# Designing a minibinder against a STAS domain-containing protein

The target is a STAS domain-containing protein from a Myxococcales bacterium.

Target sequence: MNELDFKADEFEVAANRDGEELLLRTSGTADARVEPDLAALLDRVHVRVLGDGIRRVIVDLRELEFMNSSCFKGFVTWIVRVRRLPEPEQYHIRFRPSAQHHWQKRSLHAISYFGGELVTIEGT

Starting binder sequence: MSREERRERLDREIADGERGVEENERLAVELARLIRRGRARGRSYDDSWYYFFLWLAEQLRKIIEEKRRRRRQ

In silico complex, binder last:
């Protein structure tokens, strides 16, 4: 999973596979400068998930202090990409939000409309 | 999947998308009101989230139009 790890000045993603699930643990502050790197990471995740037969990706946002709106656009692009796959290739995306960041949940709810049944938000 | 089942699925997806447009536009209006109130008090605001929710509504509209086009076929 080393190719799926990402580390910048104030933002990190640690990937861990458990069976058919891939956990992406995020932490720190994702500002506009990391948006291209996050998009590239999600592209690598997408390719690896399809290649390895992973059925669910969990995006753990509980240690994330801040994420710029441009980074949320990367999640939208990713969700739409999965939704357009043939049904047998579609995989689930589950967001695990922090209970302490109310706007995080509102933003995730707003983007979930792109995923239909493929996107869930824990605690909702 | 039968033609009727496909059409019913598209109808549900279109309705879901329309709710998404309404909710994202409502969030943008809420933010615009907060930004205006803050500016009346001399505060500088980052309005990127206002534009984000408008952008989401626009993307959903594009998806809805694609589905309406397919629905007519």
């Amino acid at each position: 999973m080393n190719e799926l790890d990402f580390k910048a000045d104030e933002f990190e993603v640690a990937a861990n596979r458990d069976g058919e699930e891939l956990l992406l643990r995020t932490s720190g502050t994702a500002d506009a400068r990391v948006e291209p790197d996050l998009a590239a990471l999600l592209d690598r995740v997408h390719v690896r998930v399809l290649g390895d037969g992973i059925r669910r990706v969990i995006v753990d946002l509980r240690e994330l202090e801040f994420m710029n709106s441009s980074c949320f656009k990367g999640f939208v692009t990713w969700i739409v990409r999965v939704r357009r796959l043939p049904e047998p290739e579609q995989y689930h995306i589950r967001f695990r939000p922090s209970a302490q960041h109310h706007w995080q949940k509102r933003s995730l709810h707003a983007i979930s409309y792109f995923g239909g049944e493929l996107v869930t938000i824990e605690g909702t | 999947m039968s033609r009727e089942e496909r059409r019913e699925r598209l109808d549900r997806e279109i309705a879901d998308g329309e709710r998404g447009v309404e909710e994202n536009e409502r969030l943008a209006v809420e933010l615009a009101r907060l930004i205006r109130r803050g500016r009346a008090r001399g505060r500088s605001y980052d309005d990127s989230w206002y534009y984000f929710f408008l952008w989401l509504a626009e993307q959903l509209r594009k998806i809805i139009e694609e589905k309406r086009r397919r629905r007519r076929q």

All structures and effects on binding described here are computed predictions, not measurements.

## The centre of helix 2

Trial 1. Binder Phe52 rests against target Ser69, Phe72, Lys73 and Ile111. What happens when F52Q replaces its ring with a polar amide?

Result: The edit is predicted to impair binding severely, and the starting binder remains the working design. No reliable arrangement of the complex emerges, so new contacts cannot be assigned. Glutamine is probably a poor substitute for a broad nonpolar ring here.

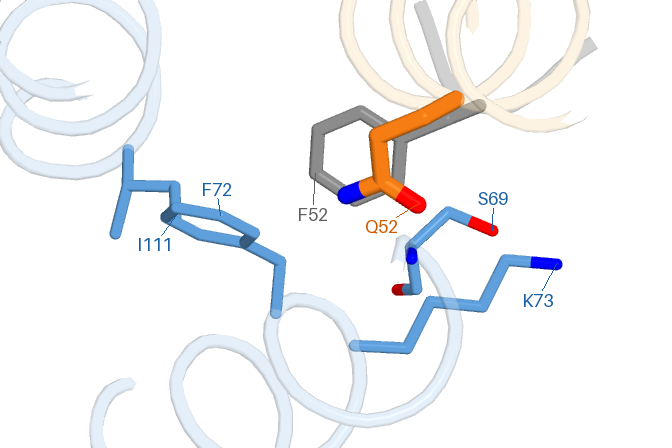
F52Q is shown with the old side chain in gray, the new one in orange, and target Ser69, Phe72, Lys73 and Ile111 in blue. The close-ups each come from a single predicted structure, whose polar contacts are dashed; the discussion ignores those that don't recur across predictions.

Trial 2. How does F52A fare, leaving a methyl group where the same ring meets target Ser69, Phe72, Lys73 and Ile111?

Result: Alanine is predicted to destabilize the complex greatly and is dropped. Ala52 reaches only target Lys73. Binder Leu56 picks up target Phe72 and Val76, among other shifts, without making up the loss. Together, the two edits suggest that position 52 needs bulk as well as nonpolar character.

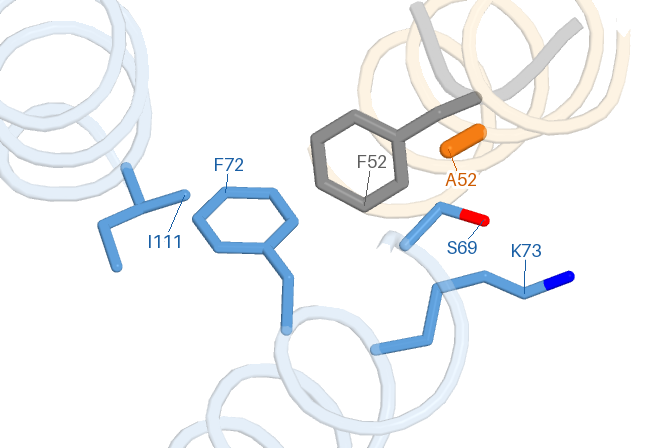
F52A is shown with target Ser69, Phe72, Lys73 and Ile111.

Trial 3. Binder Trp55 lies against target Lys73 and Val76. What does W55T, a change to a small, branched side chain, do?

Result: It is predicted to be very harmful, so tryptophan stays. Thr55 only grazes target Lys73 and misses Val76, while binder Glu66 loses its salt bridge to target Arg84. Threonine is likely too short to cover the valine and the lysine's hydrocarbon stem.

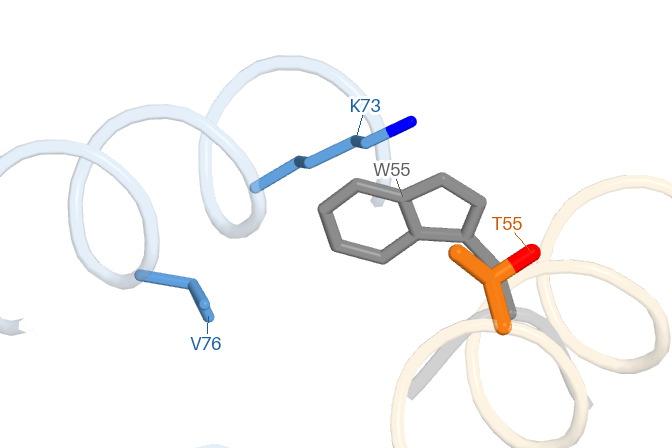
W55T is shown with target Lys73 and Val76.

Trial 4. Binder Gln59 contacts target Phe114. What follows when Q59F puts a second aromatic ring beside that one?

Result: Phenylalanine is predicted to impair binding sharply and is not kept. The binder cannot be placed with confidence, so contacts offer no explanation. Possibly the site suits a flexible, polar side chain better than a rigid ring.

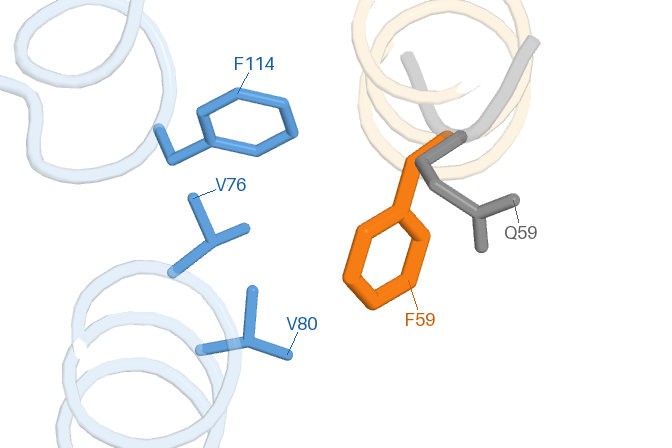
Q59F is shown with target Val76, Val80 and Phe114.

## Helix 1 beside target Ala110

Trial 5. Binder Asn24 sits against target Ala110. How does the complex respond to N24V, which makes this side chain nonpolar?

Result: The edit is predicted to destabilize it strongly, and asparagine stays. Val24 makes only glancing contact with target Ala110, and binder Phe53 loses its contact with that alanine. Valine branches close to the backbone and has no side-chain hydrogen bonding, either of which may disturb the local fit.

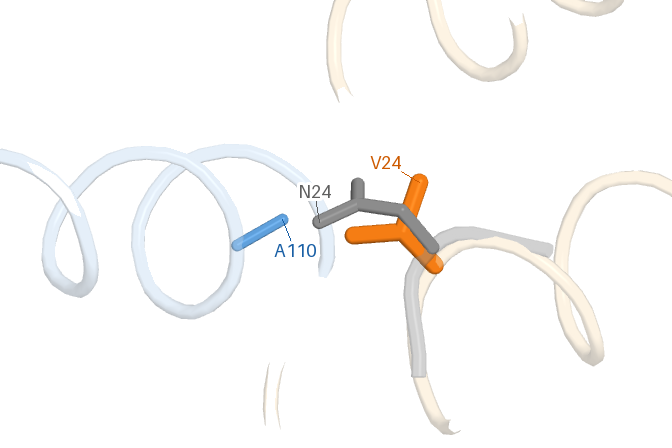
N24V is shown with target Ala110.

## Along the face of helix 2

Trial 6. Binder Trp49 touches target Asn68, Ser69, Phe72 and Ser107. What is the effect of a smaller aromatic ring, W49F?

Result: This edit is predicted to improve binding and joins the working design. Phe49 keeps target Asn68, Ser69 and Phe72 but gives up Ser107, and binder Ser48 gains a hydrogen bond to target Ser69. The smaller ring may let this end of the helix settle more comfortably. That hydrogen bond also appears with F52A and W55T, so it does not guarantee a gain.

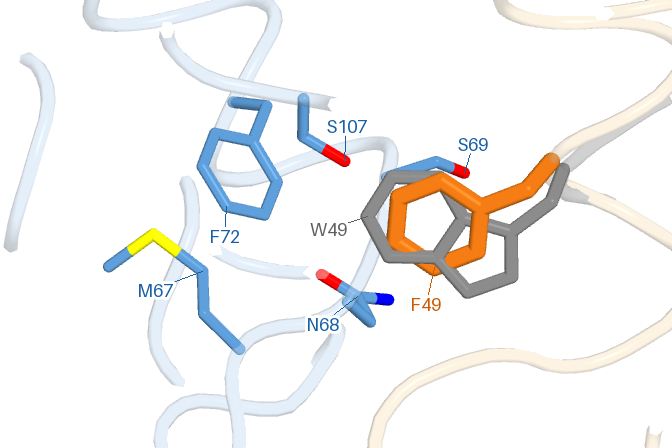
W49F is shown with target Met67, Asn68, Ser69, Phe72 and Ser107.

Trial 7. Binder Leu60 leans on target Tyr113 and Phe114. What happens when L60K brings in a longer, positively charged side chain?

Result: Lysine is predicted to be very harmful, and the working design keeps leucine. There is no dependable model of the resulting interface. A likely cause is the cost of drawing a charge away from water into a site where leucine covers aromatic rings.

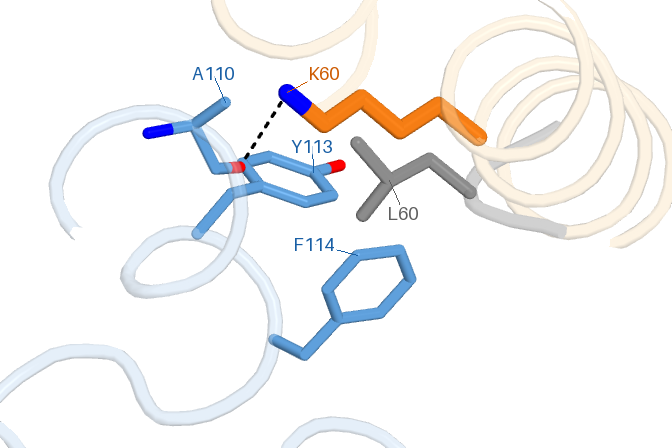
L60K is shown with target Ala110, Tyr113 and Phe114.

Trial 8. Binder Glu66 pairs with target Arg84 in the starting complex but has no consistent partner in the working design. What does E66Y do?

Result: The edit is predicted to be harmless but brings no gain, and it is not carried forward. Tyr66 also finds no lasting contact, which suggests that the interface depends little on this position.

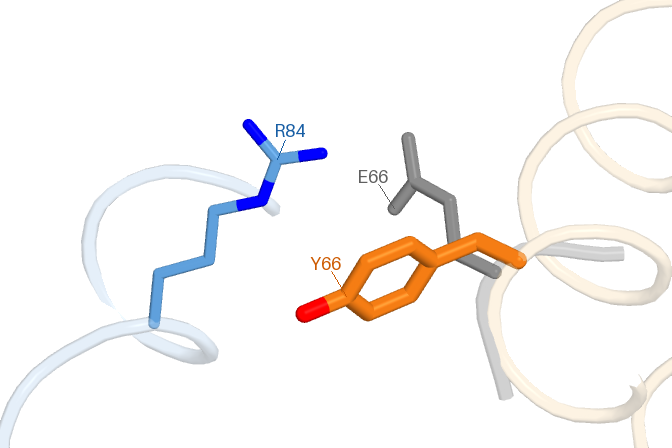
E66Y is shown with target Arg84.

Trial 9. In the working design, binder Trp55 rests on target Lys73. How does W55H, with its smaller and more polar ring, compare?

Result: Histidine is predicted to impair binding greatly and is set aside. His55 just brushes target Lys73. Taken with W55T, this points to a need for tryptophan's broad surface, beyond simply having a ring.

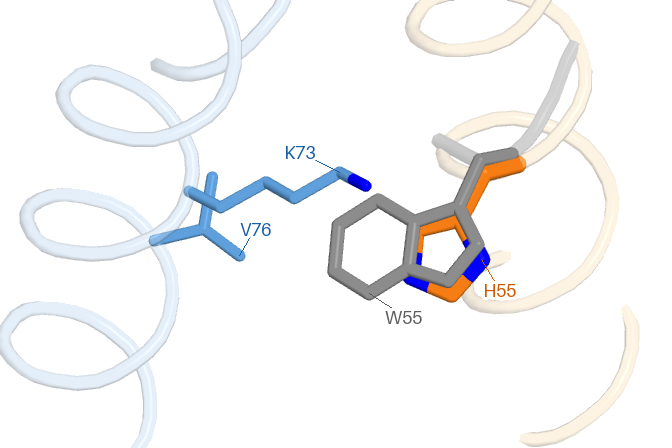
W55H is shown with target Lys73 and Val76.

Trial 10. What comes of Q59W, which places a large indole where binder Gln59 meets target Phe114?

Result: Tryptophan is predicted to destabilize the complex, so glutamine stays. Trp59 keeps target Phe114 and adds Val76 and Val80, so the contacts alone do not explain the outcome. As with Q59F, a rigid aromatic group may fit less well than glutamine.

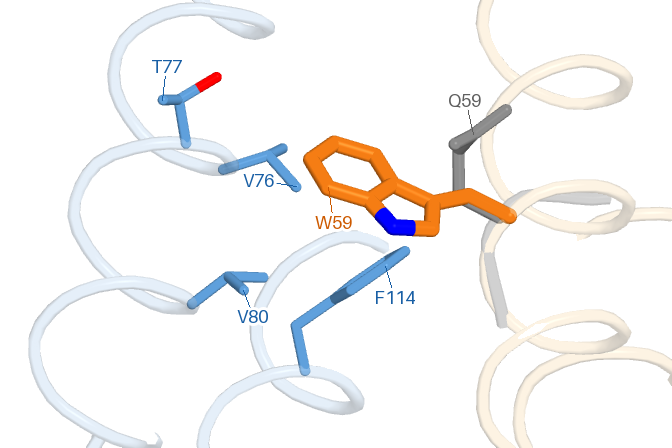
Q59W is shown with target Val76, Thr77, Val80 and Phe114.

## Helix 1 and the connecting loop

Trial 11. Binder Glu23 lies against target His109 and Tyr113. What does reversing its charge with E23K do?

Result: Binding is predicted to stay about the same, and the working design is unchanged. Lys23 retains target Tyr113 but loses His109. Apparently neither the negative charge nor the histidine contact is essential.

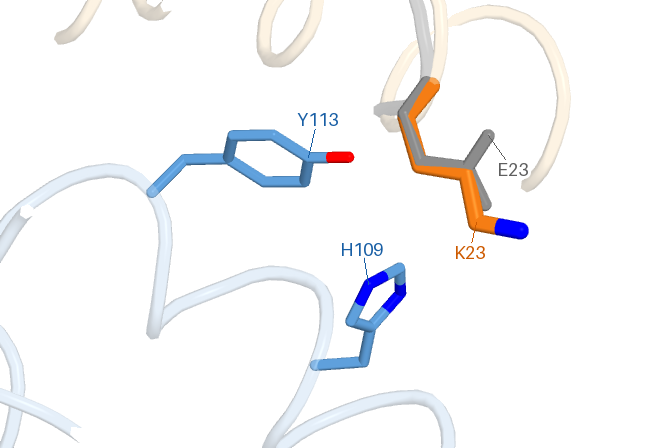
E23K is shown with target His109 and Tyr113.

Trial 12. Arg43, in the binder's loop, skims target Thr29 and Phe66. What happens when R43G removes its side chain?

Result: Glycine is predicted to be harmless, though no better, and is not adopted. Gly43 has no regular contact with the target, so the arginine's faint contacts probably contribute little.

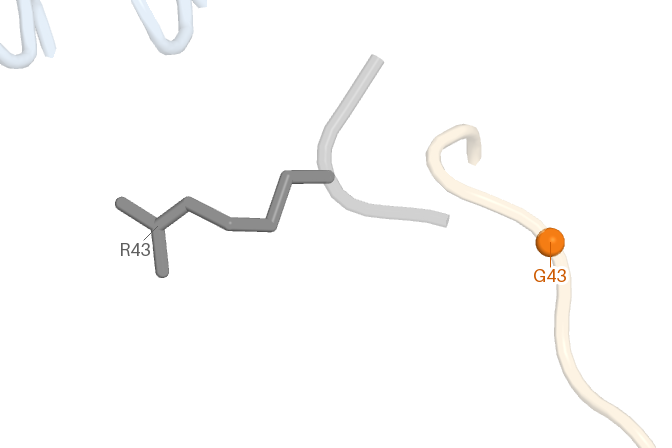
R43G is shown with the old binder laid onto the new pose and no target residue near enough to draw.

Trial 13. Binder Glu30 forms a salt bridge with target Arg106. How does the short, neutral side chain of E30S fare?

Result: The edit is predicted to leave binding essentially unchanged, and glutamate stays. Ser30 loses the salt bridge and finds no replacement. Charge pairs exposed to water often yield little net energy, which may be the case here.

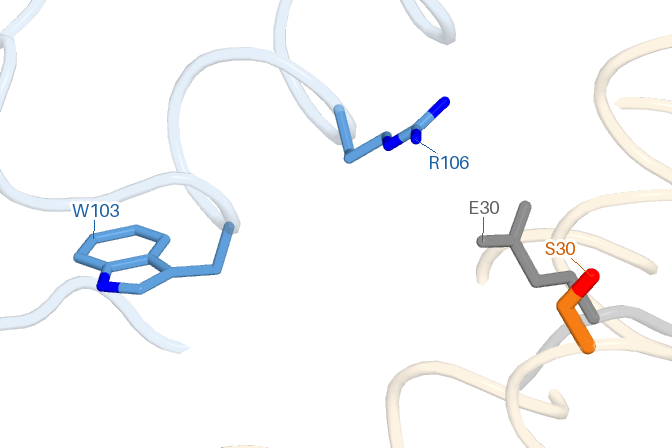
E30S is shown with target Trp103 and Arg106.

Trial 14. What happens when E23R puts arginine where binder Glu23 touches target His109 and Tyr113?

Result: Arginine is predicted to be harmful and is dropped. Arg23 keeps only target Tyr113, just as Lys23 does, so neither contacts nor charge explain why the two differ. The bulkier guanidinium tip may be harder to accommodate.

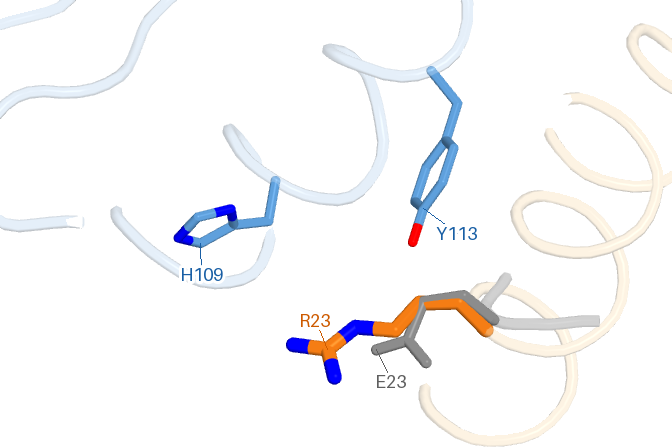
E23R is shown with target His109 and Tyr113.

## The nonpolar patch and its charged rim

Trial 15. Binder Leu56 nestles against target Ala110, Ile111 and Phe114. What is the effect of L56N, a polar side chain of similar shape?

Result: Asparagine is predicted to stabilize the complex, and the working design becomes W49F/L56N. Asn56 keeps only target Phe114, while binder Phe52 gains contact with target Val76. Giving up nonpolar contacts usually carries a cost, but the slightly smaller residue may leave room for the nearby ring to seat better.

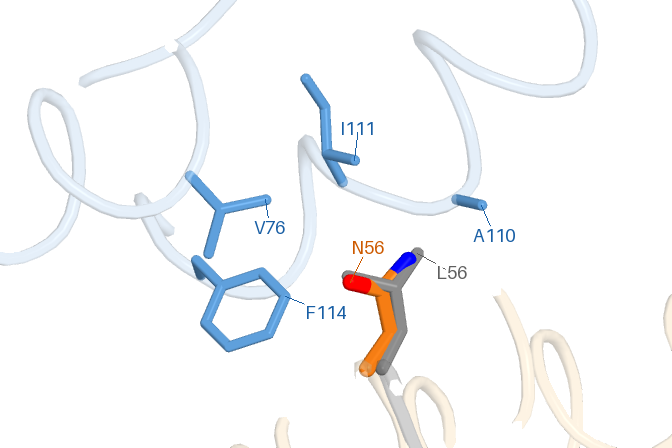
L56N is shown with target Val76, Ala110, Ile111 and Phe114.

Trial 16. Binder Arg9 forms a salt bridge with target Glu87 and lies near the like-charged target Arg83. What does R9K change?

Result: The edit is predicted to be neutral for binding and is not kept. Lys9 preserves the salt bridge and is no longer close to target Arg83. Either positive side chain seems to serve, and any repulsion from the arginine is probably minor.

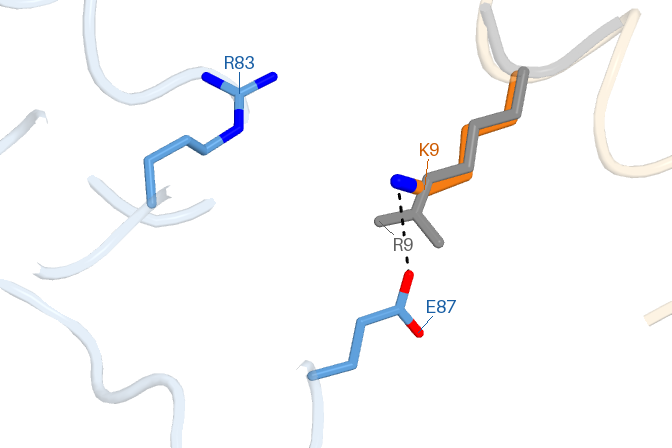
R9K is shown with target Arg83 and Glu87.

## The whole interface

The best design overall is W49F/L56N. Together, its edits are predicted to improve binding greatly over the start, and its interface is modelled with confidence.

Final binder sequence: MSREERRERLDREIADGERGVEENERLAVELARLIRRGRARGRSYDDSFYYFFLWNAEQLRKIIEEKRRRRRQ

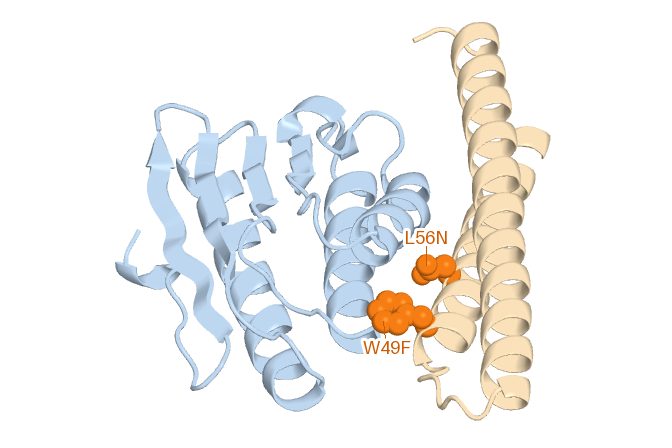
The final complex is shown with the target in pale blue, the binder in pale orange and the side chains changed by W49F/L56N as orange spheres.

The predictions favor a binder whose helix 2 covers the target surface around Phe72, Lys73, Val76, Ile111, Tyr113 and Phe114. Binder Phe52, Trp55 and Leu60 appear to carry this interface, calling for large aromatic side chains at 52 and 55 and a nonpolar one at 60. Binder Leu31, Phe53 and Ile63 also make nonpolar contacts, but their importance is untested.

Around these anchors, the predictions favor moderate size and some polarity. Phenylalanine is preferred to tryptophan at binder position 49, asparagine to leucine at 56, and glutamine to either aromatic residue tried at 59. On helix 1 they favor Asn24, which in the final model hydrogen bonds to the backbone of target Ala110. The charged binder positions 9, 30, 43 and 66 each tolerate the replacement tried, and 23 tolerates lysine.

The edits to avoid, according to the predictions, are smaller or more polar side chains at binder positions 52 and 55, a positive charge at 60, aromatic bulk at 59, valine at 24 and arginine at 23.